# Antibody Fv edits against a DUF4242 domain-containing protein

Target, a DUF4242 domain-containing protein from Pseudomonadota (possibly one domain of it): MPTLYYVQGFRAKGRKLEPDVPQAKKTAEAAIAAAERIALTRAGVWAYSADVDVEADTYDEPKVLFSAGTLPEGLLG

Starting Fv, with heavy chain (HC) and light chain (LC) each numbered sequentially: VH: QVQLVQSGAEVKKPGASVKVSCKAFGYTFTDHNLHWVRQAPGQGLEWVGWIIPKYGVSNYAQKFQGRVTMTRDTSISTAYMELSRLRSDDTAVYYCARVHRFFTIFSIWGQGTMVTVSS VL: DIQMTQSPSSVSASVGDRVTIACRASESISIVLNWYQQRPGKAPQLLIYAHSNLLSGVPSRFSGSGSGTDFTLTINSLQPEDFATYYCQQFLEEPFTFGGGTKLEIK

Here is the predicted structure of the unmutated complex.
């Protein structure tokens, strides 16, 4: 299982949050840097890593590398 | 058995619109994301965009911005891609593909829908 | 946009041959690359993800390698069912671009 790194922002729409699609990053550091930049223009953001098995429907919980702003409830569950 | 089943082939005239459906089976529709990819006859693969079914939020490749709309109906586990102002170079097989909500890897594909645009 | 260049565009080979297909990205994509197999008249199927990880059920004669800009798909001891078109695809940034494909034909 490869370890992959992602960043995902959330846009405010009224009182709700709408997600961007996750974007892959080359390294943990790149994901964190992207999240810090995205935080400037988004209501919320997180950067995460995971050991990926594309055939599994249930994954181990992603590791949070960085977060800022407001994230939706139940993001991980 | 996870499966994506798409609507049947369509023949359209230039200037018309087409709406392709993609029905999901064997998993909780709102737990995963969907991408759309097309393939012109004898050509390679081209990414069109994505939808997040839980929220109904979508984004499109710049090339299709303004002509494509991606929607879904969660009550029947079905996603849709509508392409308007069709022209002959939109002739292609259109695929939906399932992607885990945390990732961007196209692990499961629908069978494809041929859209032919001819005068 | 990140351009993905595959070579060769086609290759003619016999059962039992070893075949190598190259994919080059216009900029570094680390390991963020997939390989797909498409049989005639069928949808693409994911074969290898994150440059070298085989899906279960994919025969061990398939292997992927490379990182950065240069990637390789290798098929050892070609079988009749391997005659198909192969695509690489970067998934680092939108638009998610594919290589032009490599058609593997029976000699």

All structures and effects described here are a structural model's predictions, plausible but not verified by experiment.

## HC Phe103Thr

HC Phe103Thr, in CDR-H3, outperformed the starting design in silico and became the parent. Phenylalanine had touched target Tyr6, Ala50, Val52 and Tyr59, whereas threonine reached only Val52 and Tyr59. The lost contacts do not explain the gain, though the ring may have been too bulky for this spot.

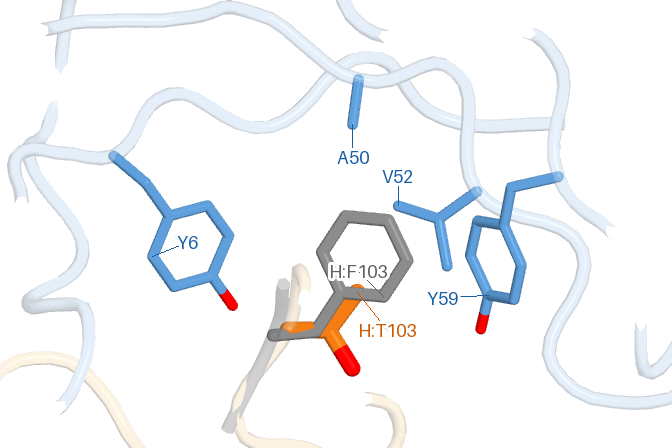
HC Phe103Thr, with the old side chain in gray, the new one in orange, and target Tyr6, Ala50, Val52 and Tyr59 in blue. Here and below, any dashes link polar atoms that lie close in one sampled model; the text goes by what most predictions agree on, which may be fewer bonds.

## HC His100Phe

The predicted effect of HC His100Phe, in CDR-H3, was negative, and the parent was kept. Histidine had rested against target Tyr59, and phenylalanine added Val52, Asp53 and Val54. However, HC Arg98 lost its salt bridge to target Asp57, HC Phe102 left target Trp46, and HC Thr103 left target Tyr59. The larger ring probably disturbed its own loop.

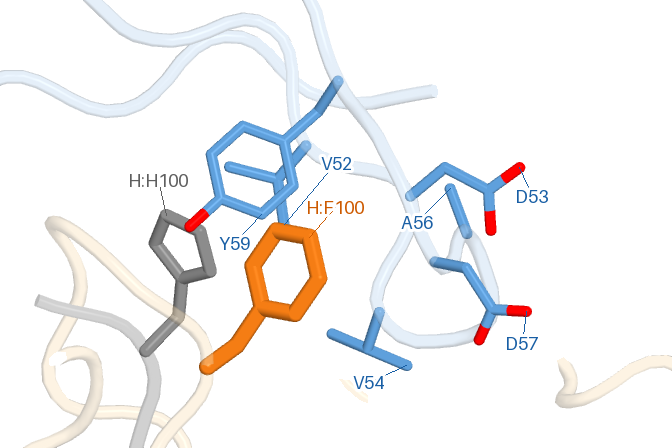
HC His100Phe beside target Val52, Asp53, Val54 and Tyr59.

## HC Phe102Trp

HC Phe102Trp, in CDR-H3, performed about like the parent in silico and was not retained. Both residues lay against target Trp46, Tyr48 and Pro62, with a backbone hydrogen bond to Tyr48. Tryptophan also reached target Leu76, but LC Tyr49 no longer nestled against target Val52, which may have offset that gain.

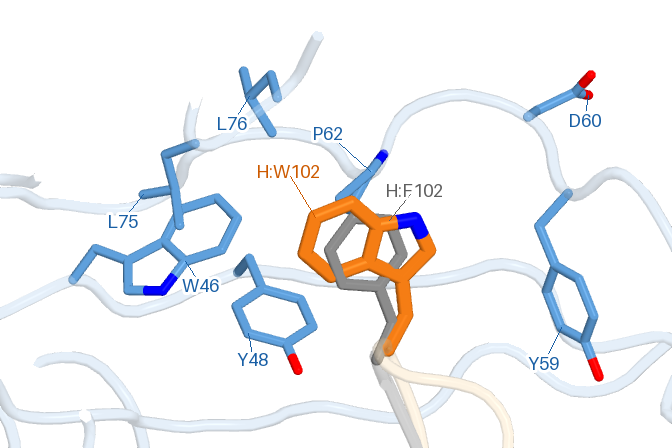
HC Phe102Trp among target Trp46, Tyr48, Pro62 and Leu76.

## HC Phe102Tyr

For HC Phe102Tyr, the predicted effect was neutral, so phenylalanine stayed. Tyrosine preserved the contacts with target Trp46, Tyr48 and Pro62 and the backbone hydrogen bond, while LC Leu46 picked up target Val54. An aromatic ring seemed sufficient for this patch, with little to gain from a hydroxyl.

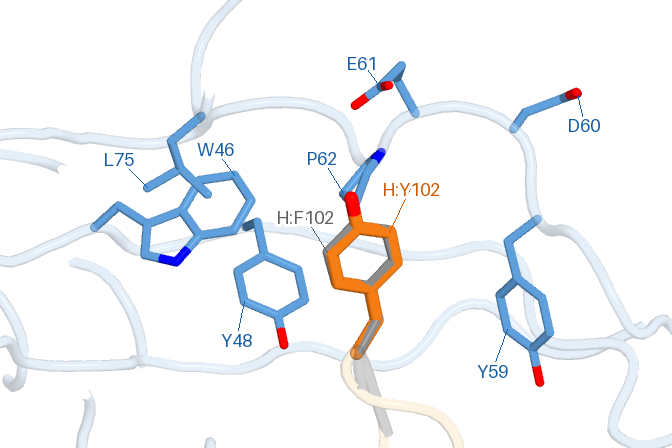
HC Phe102Tyr with target Trp46, Tyr48 and Pro62.

## LC Glu94Tyr

LC Glu94Tyr, in CDR-L3, had a positive predicted effect and was carried forward. Glutamate had only grazed target Val21. Tyrosine settled against target Val21 and Gln23 and hydrogen-bonded to the backbone of Pro22. This uncharged stretch probably suited a broad ring with a hydrogen-bond donor better than a carboxylate.

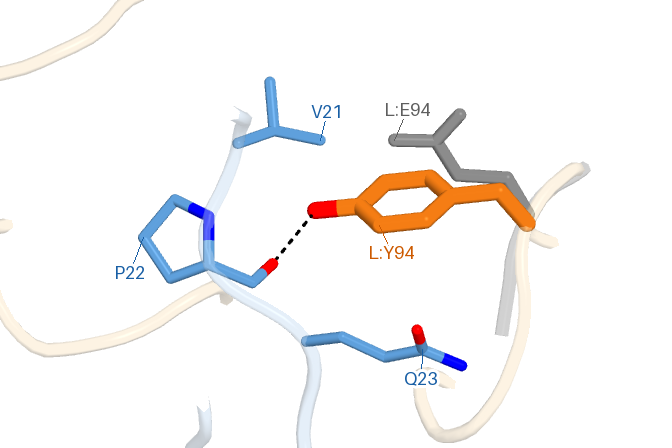
LC Glu94Tyr alongside target Val21, Pro22 and Gln23.

## LC Val32Lys

The CDR-L1 mutant LC Val32Lys underperformed the parent in silico and was dropped. Valine had scarcely reached target Ala24, while lysine made contact with both Leu4 and Ala24. Placing a positive charge against these nonpolar residues, near target Lys25 and Lys26, may have cost more than the extra reach gained.

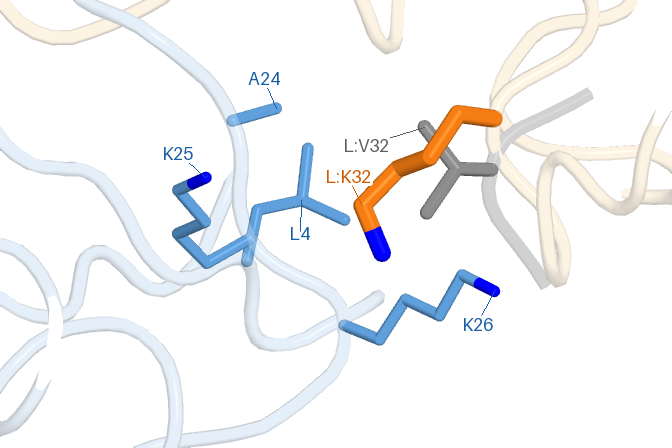
LC Val32Lys near target Leu4, Ala24, Lys25 and Lys26.

## HC Phe102Tyr

On the parent carrying LC Tyr94, HC Phe102Tyr again made no appreciable predicted difference and was left out. Tyrosine kept the contacts with target Trp46, Tyr48 and Pro62, and this time added Tyr59. The three aromatic residues tried here appeared largely interchangeable.

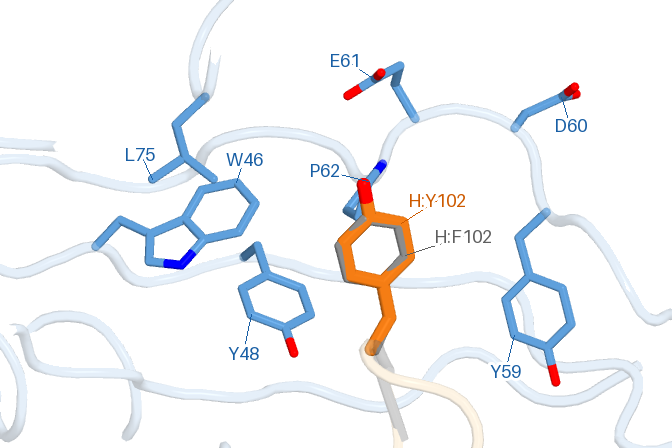
HC Phe102Tyr with target Trp46, Tyr48, Tyr59 and Pro62.

## LC Asn53Tyr

LC Asn53Tyr, in CDR-L2, roughly matched the parent in silico and was not adopted. Asparagine had touched target Pro2, and tyrosine extended the contact to Met1. Chain ends are often mobile, so covering more of the target's N-terminus may have been worth little.

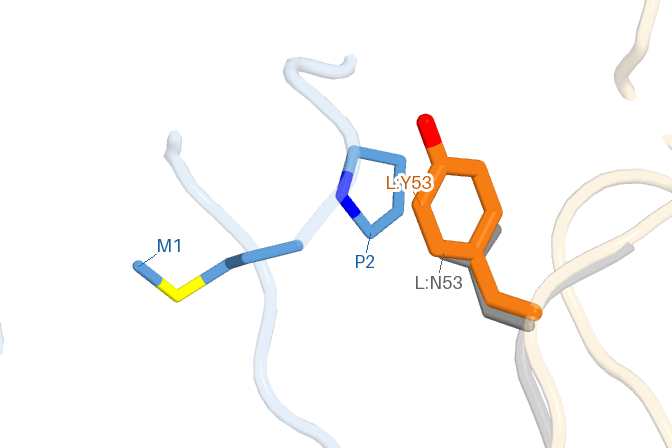
LC Asn53Tyr next to target Met1 and Pro2.

## LC Tyr49Trp

The predicted effect of the framework edit LC Tyr49Trp was strongly negative, and tyrosine was kept. Tyrosine had sat against target Pro2, Val52 and Val54 and hydrogen-bonded to the Val52 backbone. Tryptophan retained Pro2 and Val54 but lost both interactions with Val52, and LC Tyr94 parted from target Gln23. The wider indole probably could not put a donor where the hydroxyl had been.

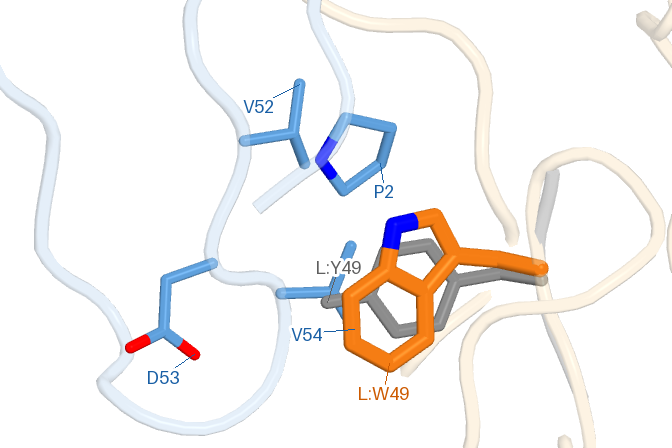
LC Tyr49Trp beside target Pro2, Val52 and Val54.

## HC Thr104Leu

With HC Thr104Leu in CDR-H3, the Fv underperformed in silico, so the parent stood. Threonine had lain against target Tyr6 and hydrogen-bonded to it through both backbone and side chain. Leucine touched target Tyr6, Pro22 and Gln23 but made neither bond. Elsewhere, LC Ile31 and LC Ala50 gained target Leu4, and LC Leu92 gained target Ala24. The added packing apparently could not replace the hydrogen bonds.

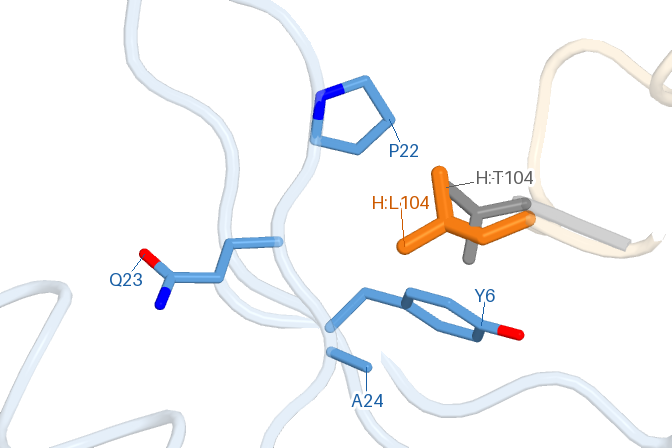
HC Thr104Leu with target Tyr6, Pro22 and Gln23.

## LC Phe91Met

LC Phe91Met, in CDR-L3, underperformed the parent by a wide margin in silico and was discarded. Phenylalanine had pressed against target Leu4, whereas methionine only brushed Ala24. LC Tyr94 also lost its hydrogen bond to target Pro22 and its contact with Gln23. New interactions elsewhere, with target Asp20, Ala24 and Leu75, did not compensate. The rigid ring may have both covered Leu4 and braced its own loop.

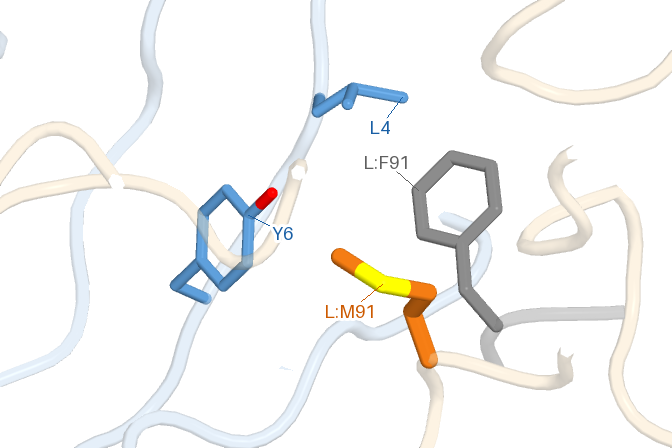
LC Phe91Met near target Leu4 and Tyr6.

## HC Arg101Asn

The CDR-H3 edit HC Arg101Asn was neutral in silico, and arginine remained. Arginine had only skimmed target Pro22, Tyr48 and Leu75 through Gly77, while asparagine leaned on Tyr59. Among other shifts, HC His100 traded target Tyr59 for Val54. The contacts seemed to be redistributed without net benefit.

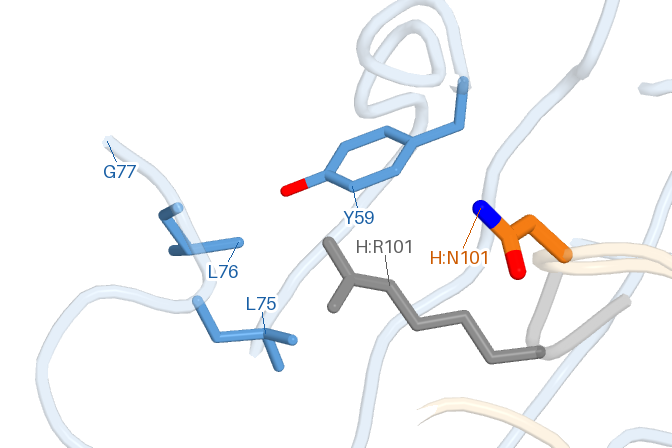
HC Arg101Asn with target Tyr59, Leu75, Leu76 and Gly77.

## HC Val57Trp

HC Val57Trp, in CDR-H2, had a large negative predicted effect and was not kept. Valine had contacted target Glu18. Tryptophan spread over target Arg11, Glu18 and Pro19 and hydrogen-bonded to Glu18. These richer contacts do not explain the result, although crowding a bulky ring against charged residues is a possible cost.

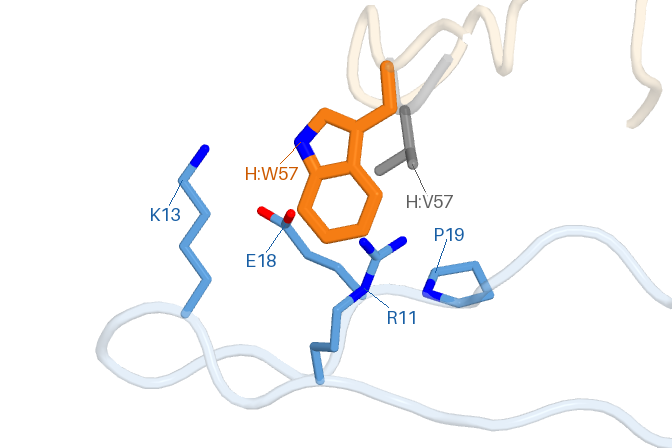
HC Val57Trp beside target Arg11, Glu18 and Pro19.

## HC Tyr27Lys

In silico, the CDR-H1 mutant HC Tyr27Lys underperformed, leaving the parent unchanged. Tyrosine had made only marginal contact with target Asp57, and lysine formed a salt bridge to it. However, HC Arg98 lost its own bridge to Asp57, and LC Tyr94 lost contact with target Gln23. The lysine seemed to compete for a charge that already had a partner.

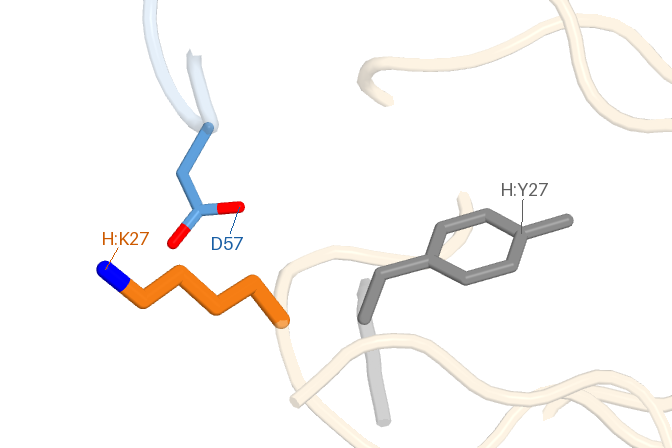
HC Tyr27Lys next to target Asp57.

## LC Val32Leu

The CDR-L1 mutant LC Val32Leu outperformed the parent in silico and replaced it. Leucine rested on target Ala24, which valine had hardly reached, although LC Leu92 lost contact with target Lys25. Lysine had also reached Ala24 yet fared worse, which suggests that extra length helped here when it came without charge.

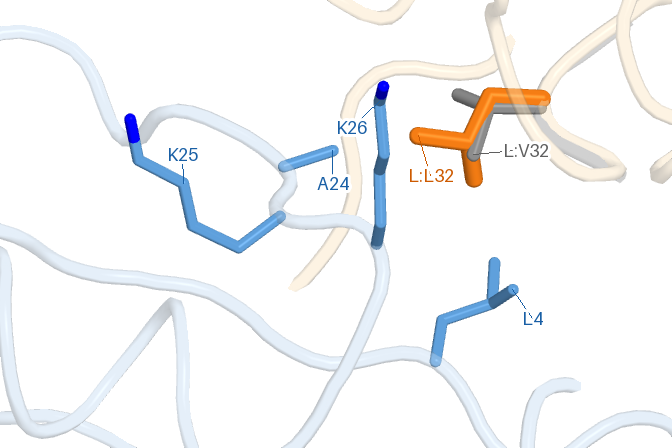
LC Val32Leu near target Leu4, Ala24, Lys25 and Lys26.

## LC Ser30Pro

For LC Ser30Pro, in CDR-L1, the predicted effect was negative, and serine stayed. Both residues touched target Lys26, so the contacts offer no explanation. Proline restricts the backbone and lacks an amide hydrogen, either of which may have suited the loop poorly.

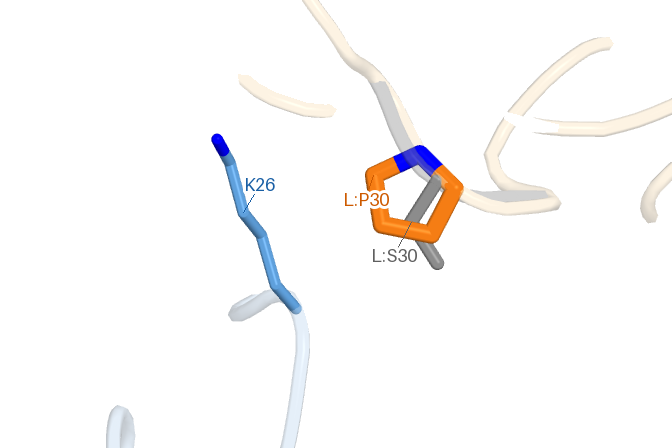
LC Ser30Pro beside target Lys26.

## The resulting Fv

The best design combined HC Phe103Thr, LC Glu94Tyr and LC Val32Leu. It far outperformed the starting Fv in silico, and its interface was predicted with confidence.

Final sequence: VH: QVQLVQSGAEVKKPGASVKVSCKAFGYTFTDHNLHWVRQAPGQGLEWVGWIIPKYGVSNYAQKFQGRVTMTRDTSISTAYMELSRLRSDDTAVYYCARVHRFTTIFSIWGQGTMVTVSS VL: DIQMTQSPSSVSASVGDRVTIACRASESISILLNWYQQRPGKAPQLLIYAHSNLLSGVPSRFSGSGSGTDFTLTINSLQPEDFATYYCQQFLEYPFTFGGGTKLEIK

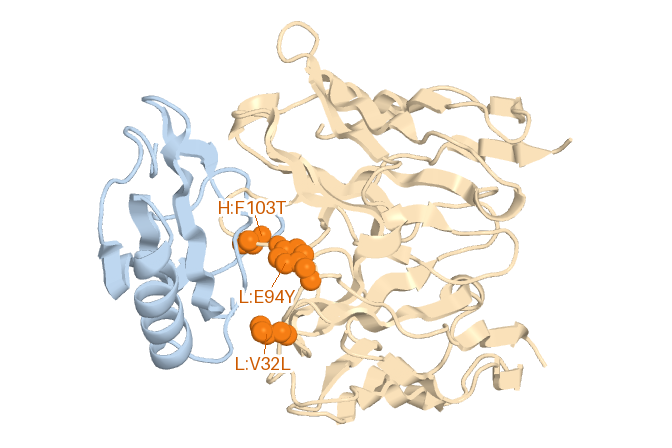
The whole final complex, with the target in pale blue, the Fv in pale orange, and HC Thr103, LC Leu32 and LC Tyr94 as orange spheres.

## What the predictions favor

In the light chain, the predictions favor LC Tyr49 bonding to the target Val52 backbone and LC Phe91 covering target Leu4; even fairly conservative replacements were very costly at both. They also favor LC Tyr94 along target Val21 to Gln23, and a nonpolar residue such as leucine at LC position 32, long enough to reach target Ala24.

In the heavy chain, they favor an aromatic ring at HC position 102 against target Trp46, Tyr48 and Pro62, with phenylalanine, tyrosine and tryptophan about equal. Around it, they favor compact HC Thr103, HC Thr104 hydrogen-bonded to target Tyr6, histidine over phenylalanine at HC position 100, and an undisturbed salt bridge from HC Arg98 to target Asp57. HC position 101 and LC position 53 each tolerated the one replacement tried.

The predictions disfavor tryptophan at HC position 57, lysine at LC position 32 or HC position 27, and proline at LC position 30. Extra contact alone was a poor guide to predicted binding, particularly when it came at the expense of an existing hydrogen bond or salt bridge.